Biochemist: The nanobody covers a patch of the toxin RelE, from Erysipelotrichales, where a strand near the N-terminus lies beside a helical surface.

The target sequence is MNWDYVLTEEAKKDFKKMDGTQKQIVLAMLEKLRINPLPKFKGGYGIPLGNDTTTGNLSTYLKLKARGFGIRIVYELIEEDGISKVIVIGMREDKKVYKQAVKRIRQQKAD

The starting nanobody is QVQLQESGGGLVQPGGSLRLSCAASGTIKEILALGWYRQAPGKERELVASIFPNGDPNYAESVEGRFTISRDNVKNTLYLQMNSLKPEDTAMYYCRDLFDGSWGQGTQVTVSS

Co-folded model of the target and the binder:
């Protein structure tokens, strides 16, 4: 399976706000989505998300983490198309990145 | 939608130089974040160099110091200056829109004596 990724308009804005070091780390994380975006239990890099009553339902979504740098990427794996759709790129503040993801997903589906 | 077209590939001897170009056209609403990838036979595509809208470059370790990425925002053209070429640099080189995932068709670079 050939994998690729795309960023939502909001995720592009997240990236643009980062400093040069953070941008380099994010690019390396995004390349993992081109290599293998599957959940870790299937041999990929993705960490499955779940339904949390304080943040919302992300059970069909995954994340990447850059340990030591505090960066998170939340994405939807559209496995049929081989595409990871990047929803949020953010810093690990308590649940903020996941609340952002839920909000953006709801807005996309309402369109 | 952005369309990308690479040019400038060819056959060159080890130690030589080439300059690749990637022309961006179509609906361009903002300055693009662009990157060069390469794919050697039997290998996966790998990111070689990227350049952000503010002009900040990024390079793979294997090419740092030898390759220089640049952009002309007036012409919407991305360049890759490749110096001190090695046989290991032989690959099809692709330009990509880092945000929207658009790819060019590729240009072949062959480094051989």
């Amino acid at each position: 399976m050939n994998w690729d990724y795309v960023l939502t308009e909001e995720a592009k804005k997240d990236f643009k706000k980062m400093d040069g070091t953070q941008k380099q780390i994010v690019l390396a994380m995004l390349e993992k989505l081109r290599i293998n975006p599957l959940p870790k239990f299937k041999g990929g890099y993705g960490i499955p998300l779940g339904n949390d009553t304080t943040t919302g339902n992300l059970s069909t979504y995954l994340k990447l983490k850059a340990r030591g740098f505090g960066i998170r990427i939340v994405y939807e794996l559209i496995e049929e198309d081989g595409i990871s759709k990047v929803i949020v790129i953010g810093m690990r503040e308590d649940k903020k990145v996941y609340k952002q993801a839920v909000k953006r997903i709801r807005q996309q589906k309402a369109d | 939608q952005v369309q990308l077209q690479e040019s400038g590939g060819g056959l060159v001897q080890p130690g030589g130089s080439l300059r690749l170009s990637c022309a961006a056209s179509g609906t361009i609403k903002e300055i693009l974040a662009l990157g060069w990838y390469r794919q050697a036979p039997g290998k996966e595509r790998e990111l070689v160099a990227s350049i952000f809208p503010n002009g900040d470059p990024n390079y793979a370790e294997s090419v740092e110091g030898r390759f220089t990425i640049s952009r002309d925002n007036v012409k919407n053209t991305l360049y890759l200056q490749m110096n001190s070429l090695k046989p290991e640099d032989t690959a099809m080189y692709y330009c990509r829109d880092l945000f929207d995932g658009s790819w060019g068709q590729g240009t072949q670079v062959t480094v051989s004596s």

Numbering runs sequentially along each chain, with no antibody scheme. What touches what?

Structural biologist: Every structure and binding effect here is a model's prediction, not an experimental finding. On the target's strand, the binder's R96 pairs with D4 and hydrogen-bonds to Y5, while its F99 makes a backbone hydrogen bond with L7. Binder residues F99 and F52 share the target's F15, and F52 also covers K23 and L27. The binder's E30 and D100 form salt bridges with K16 and K12 respectively, and its framework meets the target's D4, E31 and R34.

Biochemist: Each step is compared with the parent, the best design so far. What does the swap G101K in CDR3 do?

Structural biologist: By the model, the chance of binding is about the same. G101 only grazes the target's D4, Y5 and V6, whereas lysine rests against V6. The binder's L98 also reaches the target's L27, but R96 loses a hydrogen bond to Y5 and sits near the like-charged R34. Gains and losses may cancel, and the parent stays.

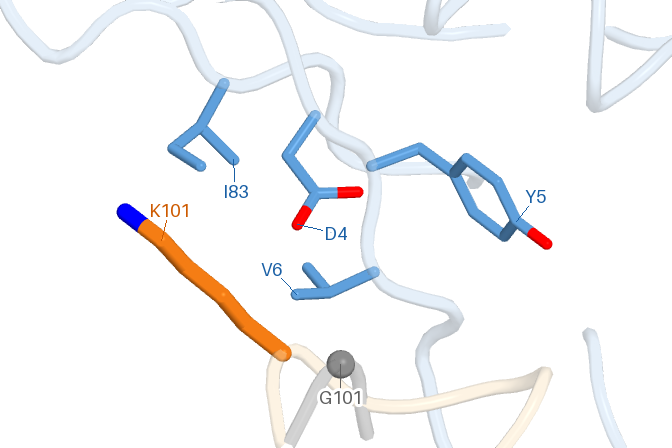
G101K beside the target's D4, Y5, V6 and I83, with the old side chain gray, the new one orange and target residues blue. The close-ups each come from a single predicted structure, whose polar contacts are dashed; a bond that most other predictions lack is treated as absent in the text.

Biochemist: And R96Q, also in CDR3?

Structural biologist: The model finds it far less likely to bind. Arginine provides a salt bridge to the target's D4, along with hydrogen bonds and packing at Y5. Glutamine is shorter and neutral, so it cannot form that bridge. No reliable pose emerges, and R96 stays.

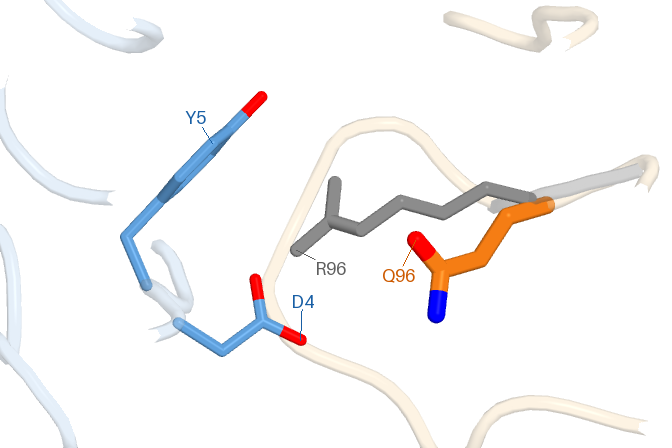
R96Q laid onto the parent's pose, with the target's D4 and Y5.

Biochemist: What about an aromatic ring there, with R96Y?

Structural biologist: Binding again becomes much less likely in the prediction. Tyrosine could in principle stack on the target's Y5 and donate a hydrogen bond, but it offers D4 no positive charge. The model cannot place this variant with confidence.

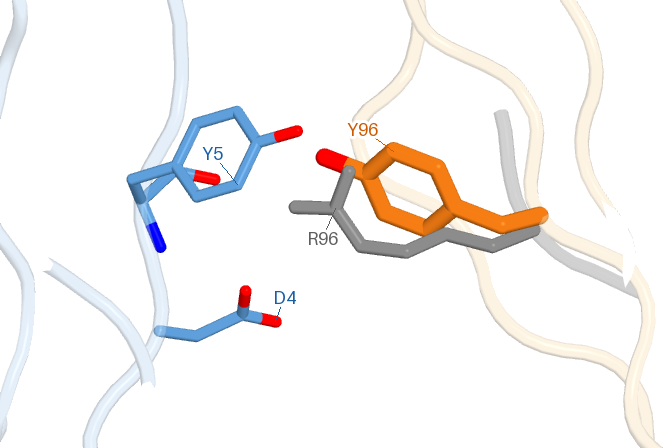
R96Y overlaid on the parent's pose, near the target's D4 and Y5.

Biochemist: And R96F?

Structural biologist: It too is far less likely to bind, by the model. Phenylalanine has neither charge nor side-chain hydrogen bonds, and the pose is again uncertain. Bulk alone apparently cannot replace what arginine does at the target's D4 and Y5.

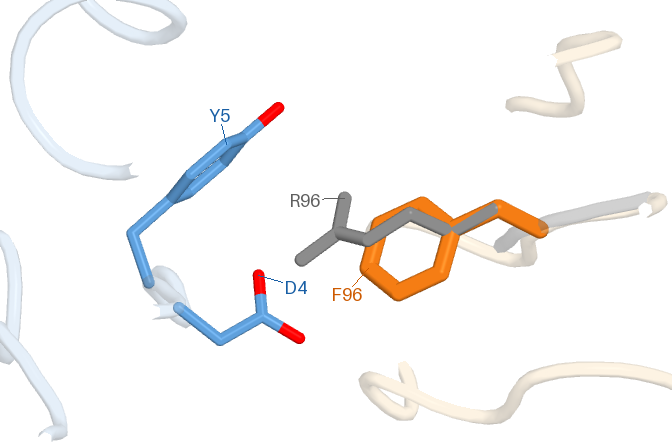
R96F superimposed on the parent's pose, alongside the target's D4 and Y5.

Biochemist: How does R96K fare together with N58D in CDR2?

Structural biologist: The predicted likelihood of binding falls sharply. Lysine keeps the charge but lacks arginine's reach and flat hydrogen-bonding group. N58D adds a negative charge where asparagine skims the target's Q24 and L27. With two swaps and no dependable pose, I cannot divide the blame. The starting design remains the parent.

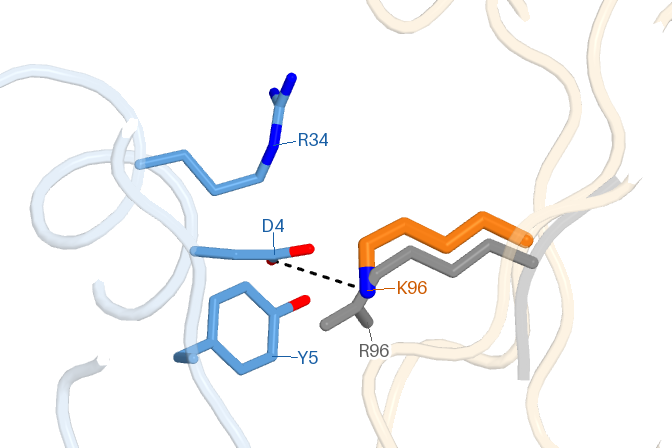
R96K with the target's D4, Y5 and R34.

Biochemist: What happens with P57T in CDR2?

Structural biologist: This design is more likely to bind, by the model, and becomes the parent. Neither proline nor threonine keeps a steady contact with the target, although the binder's framework residue L47 now lies against the target's L27. Removing proline's ring may let the backbone settle differently, but the contacts do not establish a cause.

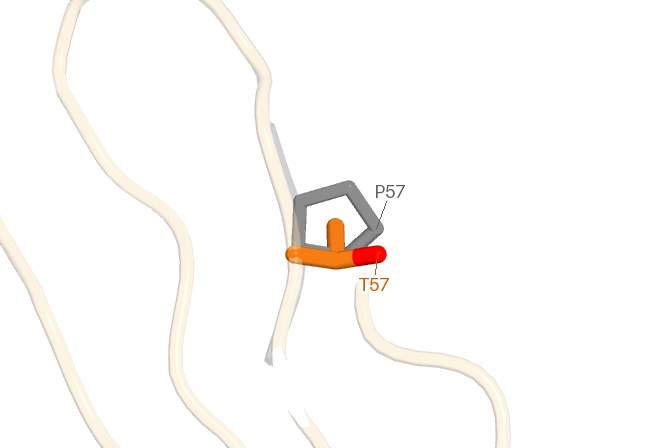
P57T, with no target residue close enough to draw.

Biochemist: With T57 in place, what does D100G in CDR3 do?

Structural biologist: It leaves the nanobody less likely to bind in the model. Aspartate pairs with the target's K12, though it also sits near the like-charged E9. Glycine gives up both and just brushes Y5. Elsewhere, the binder's Y37 loses its hold on E31 and L47 leaves L27. These losses presumably outweigh any relief from repulsion, so the swap is not kept.

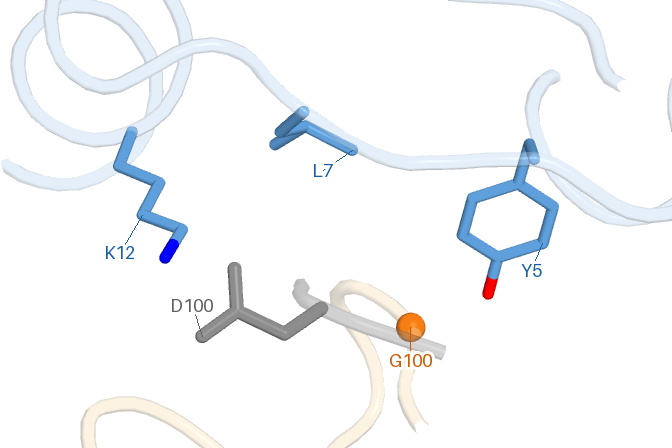
D100G near the target's Y5, L7 and K12.

Biochemist: And F52L in CDR2?

Structural biologist: The model sees little difference in how likely it is to bind. Leucine covers the same target residues as phenylalanine, F15, K23 and L27, though the binder's L47 comes away from L27. A nonpolar side chain seems sufficient here, with or without a ring. The parent keeps F52.

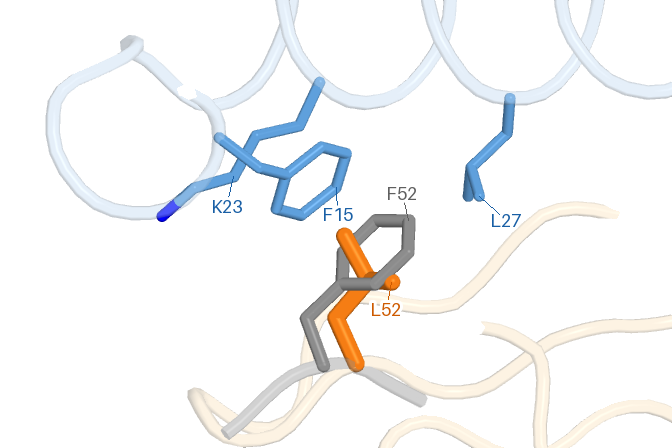
F52L against the target's F15, K23 and L27.

Biochemist: What comes of A33V in CDR1?

Structural biologist: Binding is less likely, the model says. Alanine has no steady contact in this parent, while valine touches the target's F15 and L27, and the neighboring L32 gains K12, F15 and K16. However, the binder loses E30's salt bridge to K16, R96's hydrogen bond to the Y5 backbone and L47's contact with L27. The branched side chain may shift the fit enough to cost more than it adds, so A33 stays.

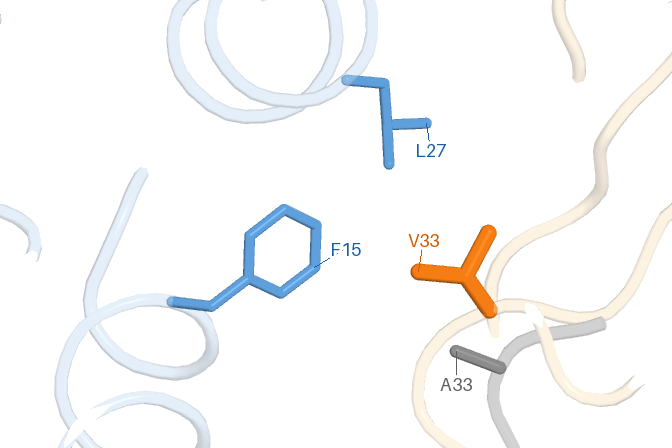
A33V beside the target's F15 and L27.

Biochemist: Back at position 57, what about T57A?

Structural biologist: The model rates it less likely to bind. Alanine, like threonine, has no lasting target contact, and the binder's L47 slips off L27. Simply lacking proline therefore seems insufficient. Threonine may help shape the loop, and it stays.

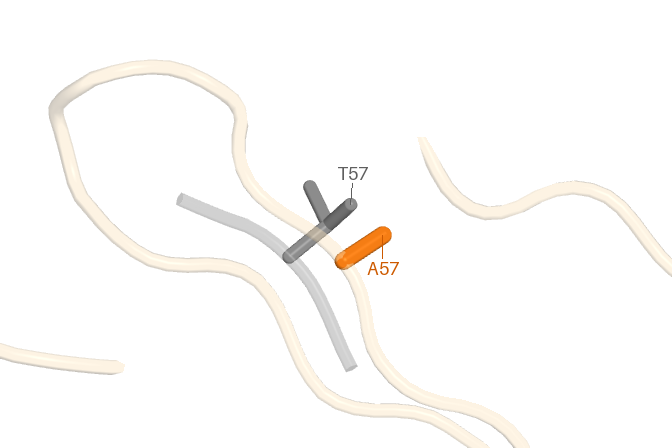
T57A, with no target residue near enough to show.

Biochemist: Suppose F52L comes with F99L in CDR3?

Structural biologist: The pair is about as likely to bind as the parent, by the model. L99 still touches the target's L7 and F15, but loses K12 and the backbone hydrogen bond to L7. L52 moves off F15 and L27 to lie on K23 and Q24. The binder's A33 picks up L27, while L47 and N58 lose contacts. The interface seems to accommodate both smaller side chains, but the parent is unchanged.

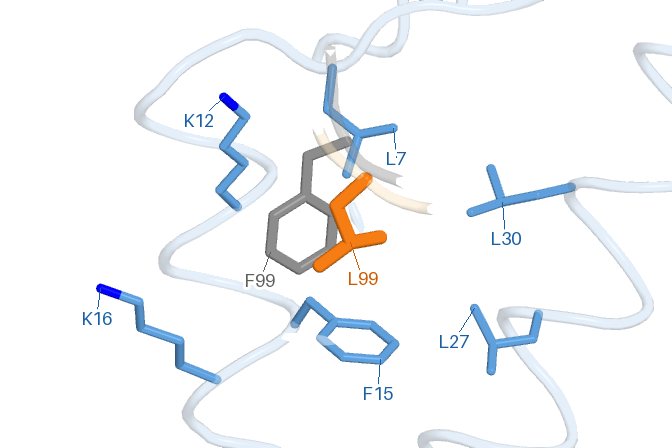
F99L among the target's L7, K12, F15, K16, L27 and L30.

Biochemist: What about S50T in CDR2?

Structural biologist: That swap makes binding less likely in the prediction. Serine hardly reaches the target's L27, and threonine, with its extra methyl group, presses against it. Nothing else changes noticeably, so the contacts do not explain the decline. S50 stays.

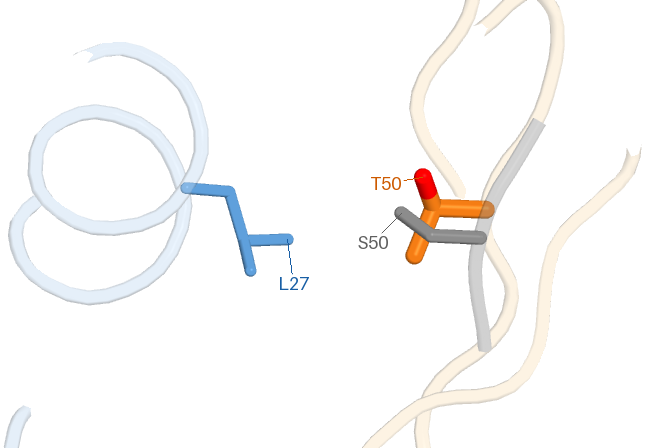
S50T next to the target's L27.

Biochemist: And A33V combined with F99L?

Structural biologist: By the model, the combination is less likely to bind. V33 touches the target's L27, but L99 retains only F15, losing L7 and K12. The binder's E30 again parts from K16, L47 and N58 lose contacts, and R96 nears the like-charged R34. This resembles A33V alone, though either swap could contribute. The pair is set aside.

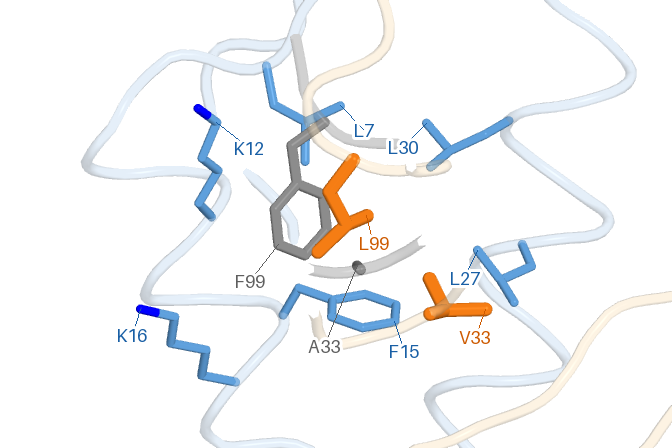
F99L and A33V with the target's L7, K12, F15, K16, L27 and L30.

Biochemist: How does E30D in CDR1 go with D100G?

Structural biologist: The modelled chance of binding drops. The shorter D30 no longer holds the target's K16, and G100 cannot pair with K12. The binder's R96 also loses its hydrogen bonds and packing at Y5 and approaches R34. D100G already sets this parent back alone, so E30D's share is unclear. Neither is carried forward.

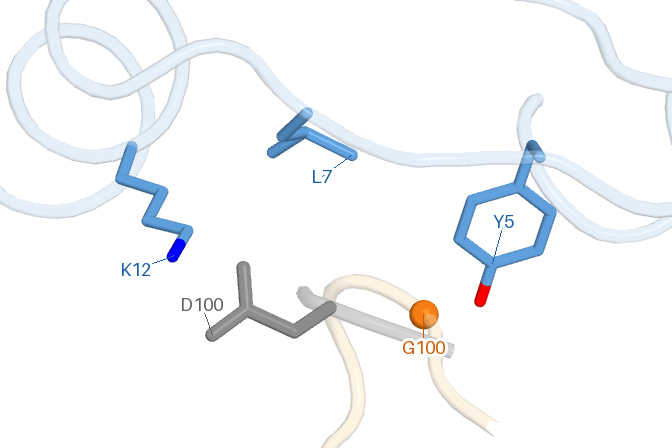
D100G alongside the target's Y5, L7 and K12.

Biochemist: What about D56S with T57I, both in CDR2?

Structural biologist: Together they are far less likely to bind, according to the model. D56 only skims the target's G20, and serine makes no steady contact. I57 just reaches Q24. Such faint contacts do not account for so large a drop. A change in loop shape is possible, but I cannot assign it to either swap. The parent stands.

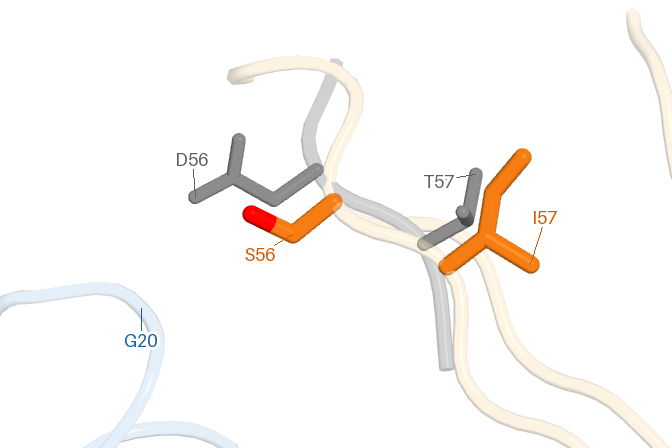
D56S and T57I near the target's G20.

Biochemist: And F99L together with D100G?

Structural biologist: The model makes this pair more likely to bind, and it becomes the parent. L99 lies on the target's L7 and F15, giving up K12 and the backbone bond to L7. G100 sheds both the K12 salt bridge and the repulsion from E9, and lightly touches Y5, V6 and L7. In CDR1, L32 gains the target's F15 and K16, and A33 gains F15. Meanwhile F52 leaves F15, L47 leaves L27, and R96 loses its bond to the Y5 backbone.

D100G alone is unfavorable, and F99L gives no gain in its other pairings, so the benefit seems to depend on the combination. Perhaps a smaller side chain beside a flexible glycine lets CDR1 close in on F15.

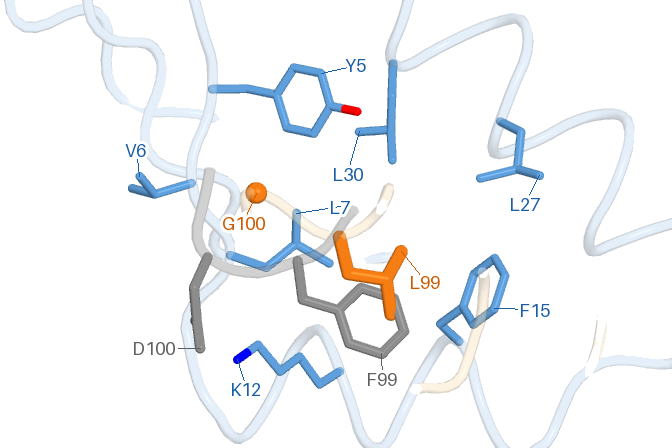
F99L and D100G with the target's Y5, V6, L7, K12, F15, L27 and L30.

Biochemist: What does F52L do in this parent?

Structural biologist: The predicted likelihood of binding hardly moves. Phenylalanine here covers the target's K23, Q24 and L27, while leucine keeps K23 and Q24 and trades L27 for G20. The binder's A33 loses F15, and N58 loses Q24. Leucine again seems tolerated without offering an advantage, so F52 stays.

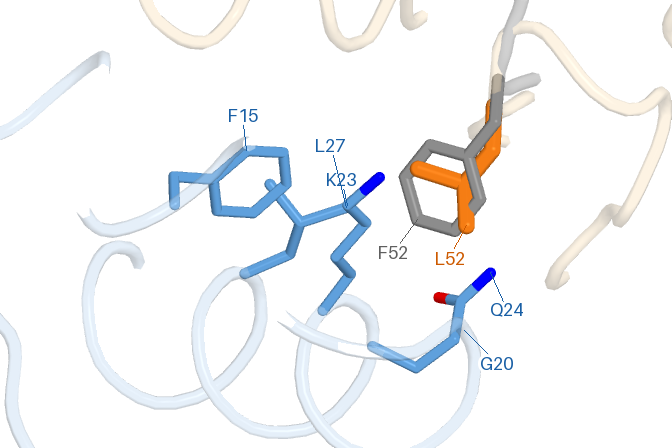
F52L amid the target's F15, G20, K23, Q24 and L27.

Biochemist: And F52D with L99Y?

Structural biologist: That design is much less likely to bind, by the model. D52 forms a salt bridge with the target's K23 but gives up Q24 and L27. Y99 restores the backbone bond to L7 and touches L7, K12, F15 and K16. Yet the binder's L32 loses F15, A33 loses L27, and Y37 loses its hydrogen bond to E31. A charge may suit this largely nonpolar patch poorly, or tyrosine may crowd CDR1, and this step cannot separate the two. Both swaps are dropped.

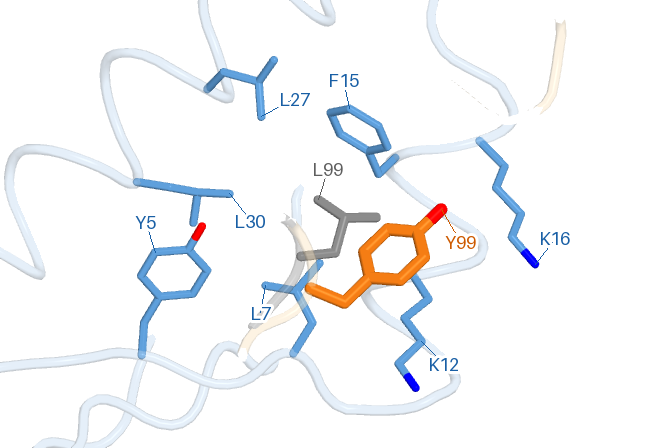
L99Y with the target's Y5, L7, K12, F15, K16, L27 and L30.

Biochemist: Which design comes out best overall?

Structural biologist: The one carrying P57T, F99L and D100G. By the model it is far more likely to bind than the start, and its interface is predicted with confidence.

Its sequence is QVQLQESGGGLVQPGGSLRLSCAASGTIKEILALGWYRQAPGKERELVASIFPNGDTNYAESVEGRFTISRDNVKNTLYLQMNSLKPEDTAMYYCRDLLGGSWGQGTQVTVSS

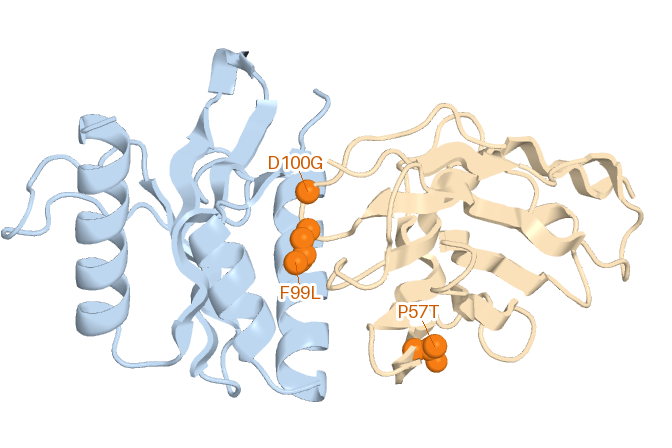
The whole final complex, with the target pale blue, the binder pale orange and side chains that differ from the start as orange spheres.

Biochemist: So what does this target want from a binder?

Structural biologist: The predictions favor arginine at binder position 96, paired with the target's D4 even though R34 is close. They favor modest nonpolar side chains over the target's L7, F15 and L27, supplied by the binder's L32, A33, L98 and L99, with L99 accompanied by G100. Position 52 suits phenylalanine or leucine against K23 and Q24, and position 57 does best with threonine, despite having no steady contact. The final pose also includes a backbone hydrogen bond from L98 to the target's Y5, and framework hydrogen bonds from Y37 to E31, R45 to R34 and W103 to D4.

The predictions argue against replacing R96, enlarging A33 or S50, using D100G alone, or pairing D56S with T57I or F52D with L99Y. A new contact near L27 or a new salt bridge to K23 is no guarantee of a gain, so judge each swap by what happens across the whole interface.